The target is ribonuclease VapC from Actinomycetes.

Target sequence: MIVVDAGLLVWLLCDKGRIGRAARDRVRGERLLAPHLVDVEVTSALLGRHRGGKLTDTERDEAFAALAMLPVRRFKHLPLVPRARELSANLSPYDAMYVALAEGFGVPLLTSDGRIKDGAASVGAKCEVEVLNERTVPNDGS

Starting minibinder sequence: QGPLHIQATNLAMRLFDVADKIAAGNKPEDQEEFNEVLEQFKVKVKAFAKENPQMALLMMYIFLAYIEDNKGLKKQYKKFLKHYKKVKKEVK

Structure prediction before any mutation:
Amino acid sequence: MIVVDAGLLVWLLCDKGRIGRAARDRVRGERLLAPHLVDVEVTSALLGRHRGGKLTDTERDEAFAALAMLPVRRFKHLPLVPRARELSANLSPYDAMYVALAEGFGVPLLTSDGRIKDGAASVGAKCEVEVLNERTVPNDGS
Amino acid sequence: QGPLHIQATNLAMRLFDVADKIAAGNKPEDQEEFNEVLEQFKVKVKAFAKENPQMALLMMYIFLAYIEDNKGLKKQYKKFLKHYKKVKKEVK
Repeated sequence: MIVVDAGLLVWLLCDKGRIGRAARDRVRGERLLAPHLVDVEVTSALLGRHRGGKLTDTERDEAFAALAMLPVRRFKHLPLVPRARELSANLSPYDAMYVALAEGFGVPLLTSDGRIKDGAASVGAKCEVEVLNERTVPNDGS
Repeated sequence: QGPLHIQATNLAMRLFDVADKIAAGNKPEDQEEFNEVLEQFKVKVKAFAKENPQMALLMMYIFLAYIEDNKGLKKQYKKFLKHYKKVKKEVK
């Protein structure tokens, strides 16, 4: 079981290349966990990519349908707040929710943003943060 | 992370796995395993709460949230909720 953030889910839902494949391979067979906030953040990201010309109308609609079908178990924020406050020195409130959830389960947080890993380490977070992005995924030159 | 944190985490992870088995088919042997591991988890997480009250309370909340909708674990949910409230009072 693993906690996933919105940036990771956008790769998983939208990217047909090496990063999206790596994301799907990494989460295969895993129970996926997130705070409810993930739905707002993914919605924002998908609409933004569509407005920016990064998704067609069809690709946008397919990504939203895939989000609705993806088995993600969602958790309330209010019980996470006390720990998120302790993490707040170097994590945004948004990121601190994901880190606190991963700590509470004792499982990794999977993210596309290396700054979340650095921020979590700097405040002594009690979870592993795994980063999946262009820098961490090998090129297709094999 | 100290030994109590690791031990409590490992017990919680085992309870999550057995809870999923109970949700898929409520067998007496899975109920017995859950109850045995649950007693160990209650002891370890309470001891861990002396070292790190916020993390222990978070672990206990996560456990409750995970089993809340499991029809085969309603009795265990209610009992652990009482334990959670007691520990929460004690660490104030």

All structures and binding effects described here are computed predictions, not laboratory measurements.

Binder residue D17, in helix 1, has no steady contact with the target. Does D17A leave binding unchanged?

Prediction: Yes, about unchanged. Alanine makes no lasting contact either, which suggests that the acid contributes little in this pose. The starting design remains the incumbent, the best design so far and the basis of the next mutant.

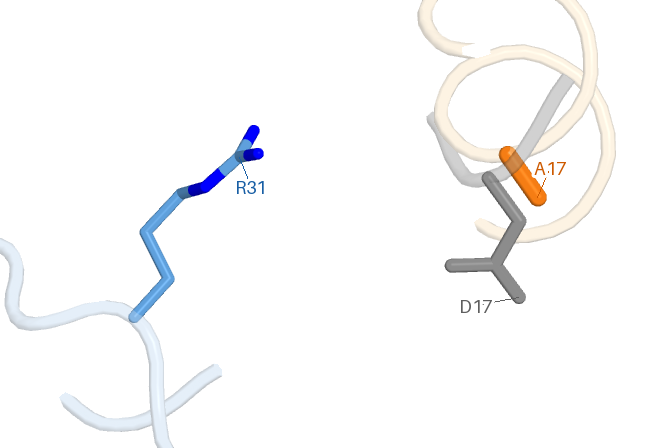
D17A near target R31, with the old side chain gray, the new one orange and target residues blue. Dashes in these pictures mark polar contacts in a single prediction; the text counts only contacts that most of the models share.

Y66, in binder helix 3, packs against target M1, R73 and F105 and hydrogen-bonds to R31 and, through its backbone, R73. D17 has no steady partner. True or false: D17E/Y66I would outperform the incumbent.

Prediction: False, it would badly underperform. I66 touches target F75 and F105 but makes neither hydrogen bond, and E17 stays unengaged. Losing the tyrosine is the likelier cause, though the two substitutions are not separated.

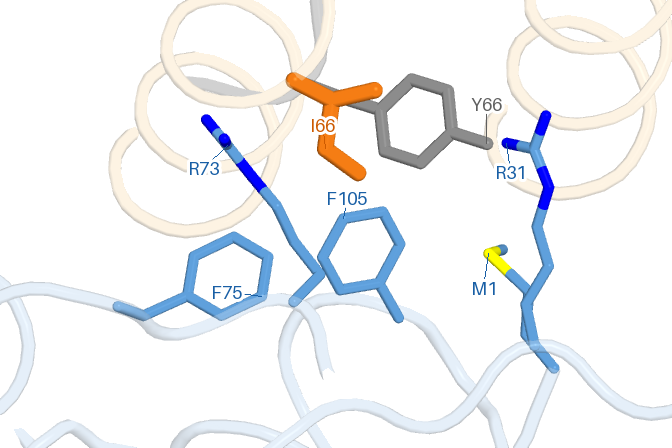
Y66I with target M1, R31, R73, F75 and F105.

A65, in binder helix 3, rests on target F75 and makes a backbone hydrogen bond to R73. What is the binding consequence of A65M?

Prediction: Essentially unaltered binding. Methionine keeps both interactions and also reaches target K76 and P79, so more contact does not necessarily bring a gain. The incumbent keeps A65.

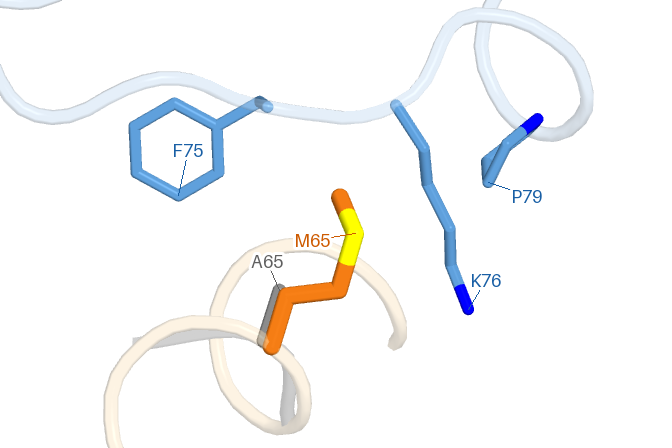
A65M with target F75, K76 and P79.

Binder F16, in helix 1, touches target M1 and F105, while binder I62, in helix 3, touches G104 and F105. Could you say whether F16L/I62Y is favourable?

Prediction: Roughly neutral, and it is not kept. The pose shifts, placing L16 against target R73, F75 and F105. Y62 spreads over target P79, L80, A100, L101, G104 and F105 and hydrogen-bonds to the A100 backbone. Lost contacts at binder H5, M13 and M55 may offset these gains.

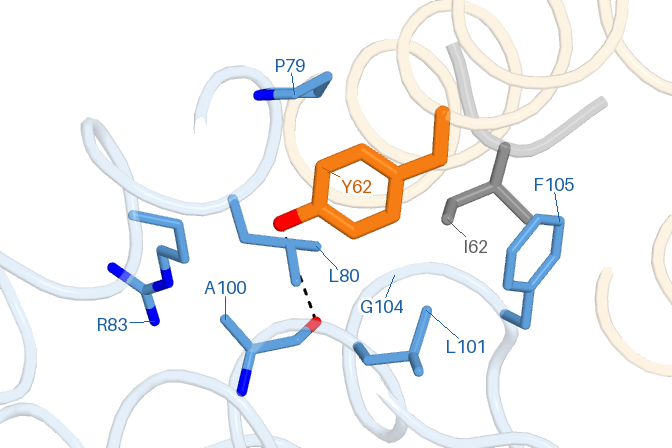
I62Y with target P79, L80, A100, L101, G104 and F105.

In binder helix 1, D20 forms a salt bridge with target R31, and F16 lies against target M1 and F105. Does F16K/D20Y leave binding unchanged?

Prediction: No, binding goes down sharply. K16 keeps the same neighbours, but Y20 only grazes target R31. Placing a charge against hydrophobic side chains and removing a salt bridge could both be costly.

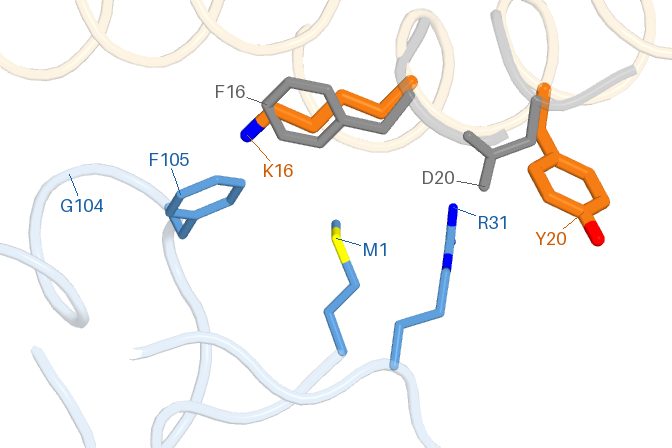
F16K/D20Y with target M1, R31, G104 and F105.

Binder Y61, in helix 3, sits against target P79, and binder D20 pairs with R31. True or false: D20M/Y61F would bind better than the incumbent.

Prediction: False, it would do far worse. No reliable pose emerges, so contacts cannot explain the result. This mutant and the previous one both remove D20, hinting that the acid matters, but the lost tyrosine hydroxyl may also count.

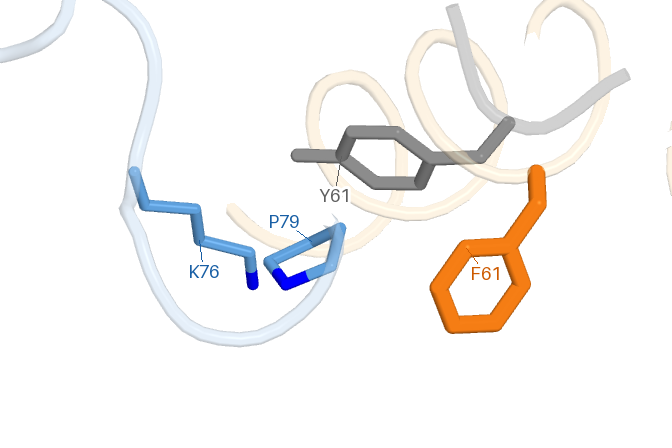
Y61F with target K76 and P79.

Binder I62 contacts target G104 and F105, while D17 has no stable contact. How would you summarise the effect of D17E/I62Y?

Prediction: Greatly reduced binding. Y62 adds target F75, L80 and L101, E17 finds no partner, and binder Q1, M55 and A65 lose interactions. Since I62Y is tolerated alongside F16L, its bulk may need a smaller residue at position 16, or D17E may do harm that the contacts do not reveal.

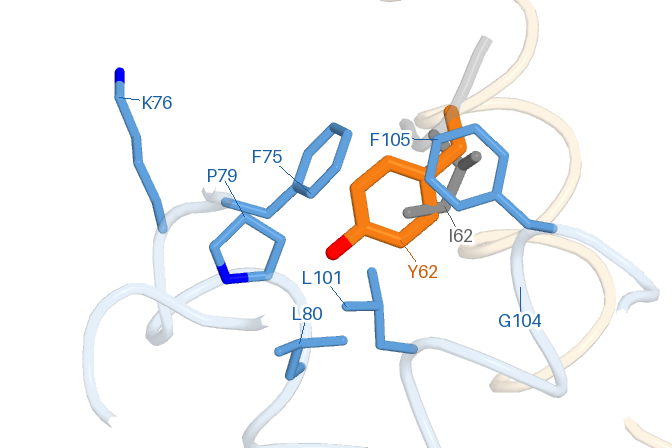
I62Y with target F75, L80, L101, G104 and F105.

Neither I6, in binder helix 1, nor N52, in a binder loop, steadily touches the target. Could you say whether I6T/N52D is a favourable change?

Prediction: Yes, favourable, and this mutant becomes the incumbent. D52 forms a salt bridge with target loop residue K126, while T6 stays off the interface. Binder H5 gains a hydrogen bond to the target E103 backbone, and binder T9 meets F105. The new charge pair is a plausible reason, though I6T may contribute.

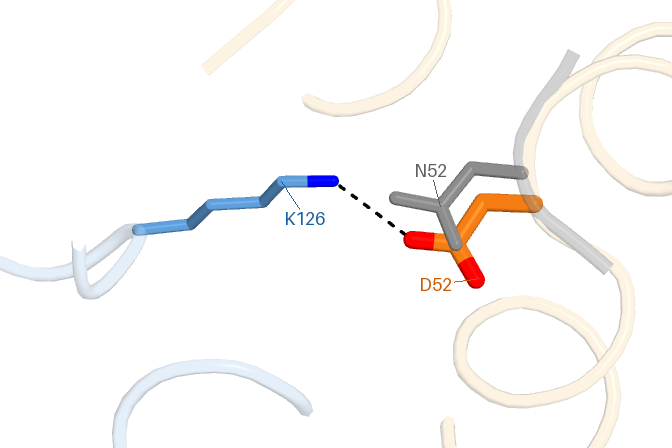
N52D with target K126.

Binder H5, in helix 1, bonds to the target E103 backbone and leans on K126. Binder M59, in helix 3, just brushes target G104. Does H5Q/M59Y leave binding unchanged?

Prediction: No, binding drops steeply. Y59 settles against target G104, but Q5 loses the hydrogen bond and scarcely reaches K126, and binder T9 leaves F105. A loosened helix 1 may be responsible, as may the bulkier residue at 59.

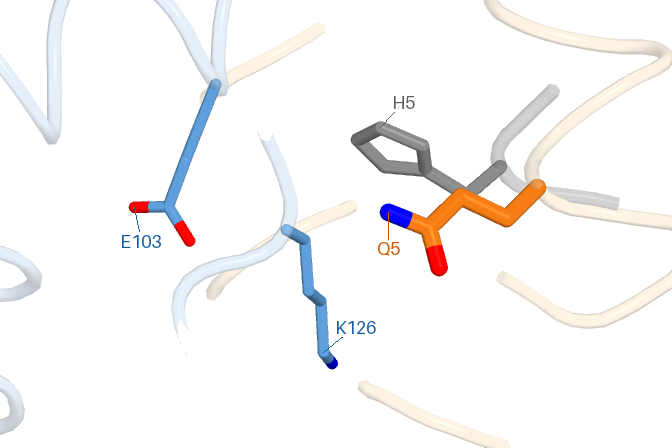
H5Q with target E103 and K126.

Q54, in binder helix 3, makes only glancing contact with target P82 and E86. True or false: Q54F would outperform the incumbent.

Prediction: False, it would underperform. F54 packs against target P82 but no longer reaches E86. A polar side chain probably suits this spot near an acid better than a hydrophobic ring does.

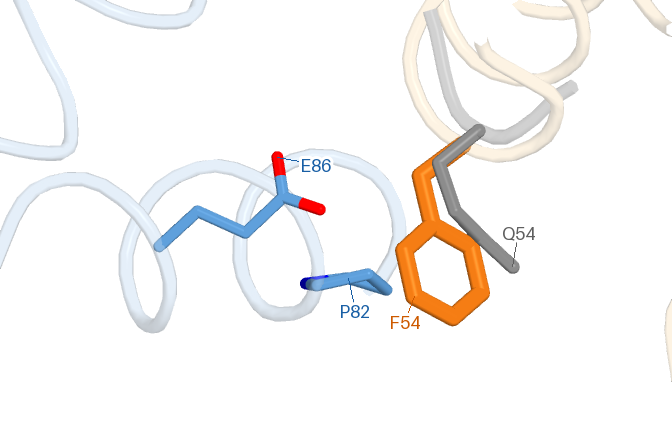
Q54F with target P82 and E86.

Binder M13, in helix 1, touches target M1, and binder L58, in helix 3, touches L80 and G104. What does M13G/L58F do to binding?

Prediction: Binding is reduced. G13 has no steady contact, F58 meets target R83, A100, E103 and G104, and binder H5 and T9 lose interactions. Glycine may weaken the helix as well as removing packing, or the larger ring may displace helix 1.

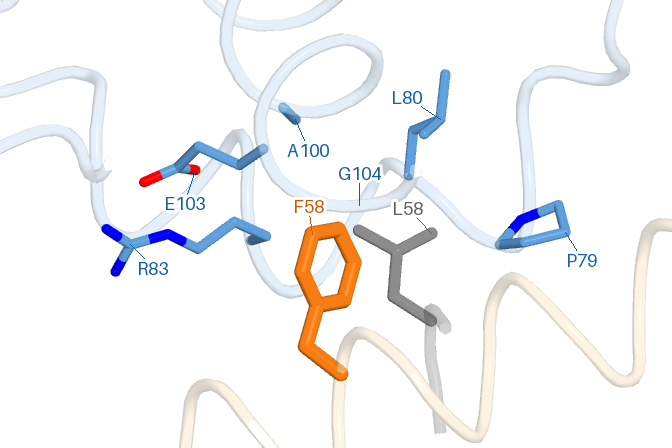
L58F with target L80, R83, A100, E103 and G104.

Q1, at the binder's N-terminus, rests against target K126. Would you call Q1S favourable?

Prediction: Neutral, neither clearly helpful nor harmful. Serine touches the same lysine, suggesting that side-chain length matters little in this pose. The incumbent keeps Q1.

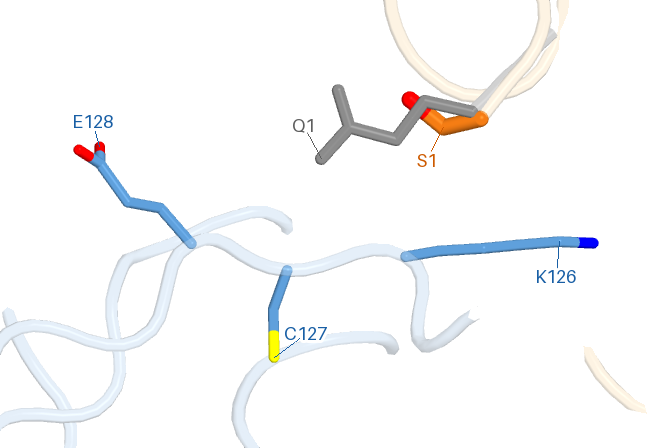
Q1S with target K126, C127 and E128.

Binder Y66 still packs against target M1, R73 and F105, with hydrogen bonds to R31 and R73. Is binding unchanged by Y66L?

Prediction: No, it falls a long way. Leucine contacts target R73, F75 and F105 but forms neither hydrogen bond. This single substitution agrees with the earlier mutant carrying Y66I: aliphatic packing apparently cannot replace the tyrosine's ring and hydroxyl.

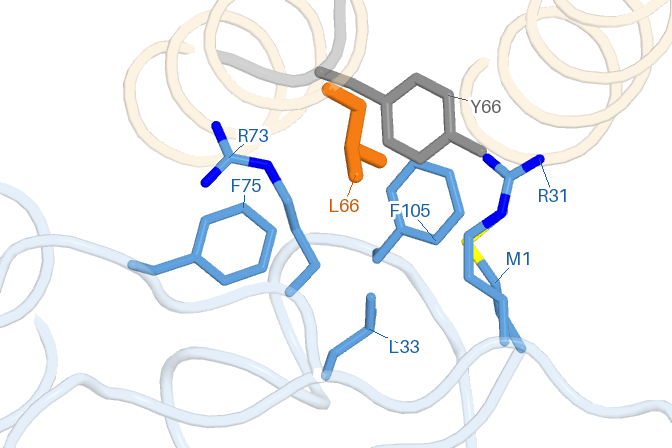
Y66L with target M1, R31, R73, F75 and F105.

Binder Q1 touches target K126, and binder Y61 touches P79. True or false: Q1W/Y61E would outperform the incumbent.

Prediction: True, and both substitutions are carried forward. W1 has no steady contact and E61 only skims target P79, but the pose shifts. Binder H5 trades target E103 and K126 for packing against F105 and hydrogen bonds to the G104 and G106 backbones. The gain may come from this reseating, and neither substitution can be credited alone.

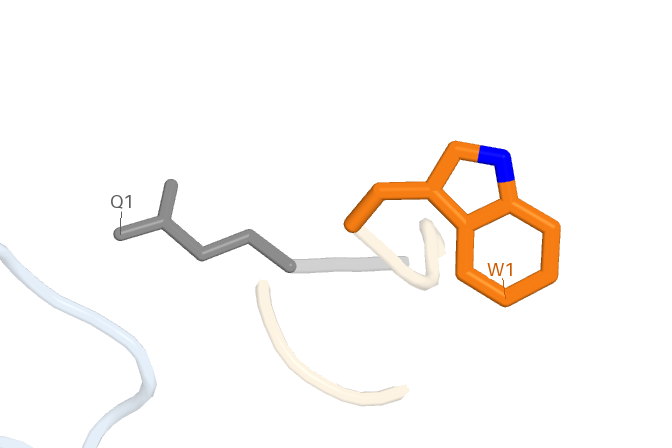
Q1W, with the old binder laid onto the new pose and no target residue close enough to draw.

Binder W1 has no lasting partner on the target. What is the binding consequence of W1S?

Prediction: Enhanced binding, making this mutant the incumbent. S1 nestles against target G106 and hydrogen-bonds to its backbone. Serine brings no gain in the earlier pose, so the shift probably puts this loop within reach. Shedding an idle tryptophan may also help.

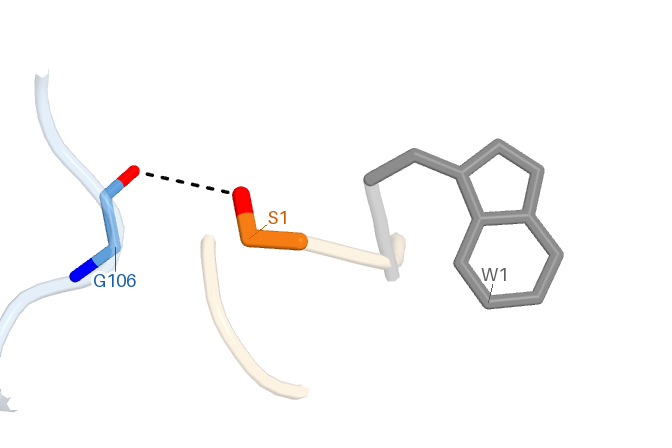
W1S with target G106.

Binder T9, in helix 1, contacts target M1 and F105 and hydrogen-bonds to the F105 backbone. Binder M55, in helix 3, lies against target E103 and K126. May I ask whether T9F/M55H is favourable?

Prediction: No, strongly unfavourable. F9 touches target M1, L33, F105 and V107 but loses the hydrogen bond. H55 keeps the same partners, yet binder D52 loses its salt bridge and S1 its packing against target G106. The lost polar interactions likely outweigh the added packing, and either substitution could be involved.

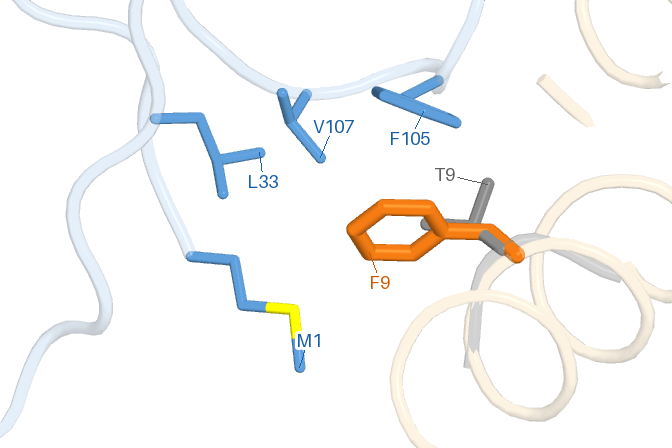
T9F with target M1, L33, F105 and V107.

The best design overall carries Q1S/I6T/N52D/Y61E and is predicted to bind far better than the start, with a confidently modelled interface.

Final sequence: SGPLHTQATNLAMRLFDVADKIAAGNKPEDQEEFNEVLEQFKVKVKAFAKEDPQMALLMMEIFLAYIEDNKGLKKQYKKFLKHYKKVKKEVK

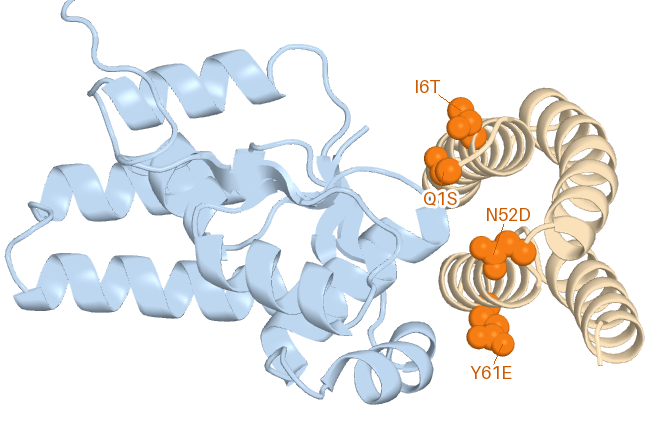
The final complex, with the target pale blue, the binder pale orange and side chains that differ from the start as orange spheres.

What does this target want from a binder?

The predictions favour two helices covering the hydrophobic surface around target F75 and F105. Binder M13, F16, L58, M59 and I62 supply the nonpolar packing, while Y66 combines an aromatic ring with a hydrogen bond, to target R73 in the final pose. Polar side chains at binder S1, H5 and T9 bond to the target backbone from G104 to G106.

Around this patch, the models favour acids facing the target's basic residues: binder D17 pairs with R31 and R73, D20 with R73, D52 with K126, and E68 and D69 with K76. Binder Q54 adds a hydrogen bond to target E86.

The predictions argue most directly against an aliphatic residue at binder position 66 and phenylalanine at 54. Paired substitutions also caution against removing H5 or D20, or placing a bulky ring at 9, glycine at 13 or lysine at 16. Extra packing tends to fare poorly when it costs a hydrogen bond or salt bridge.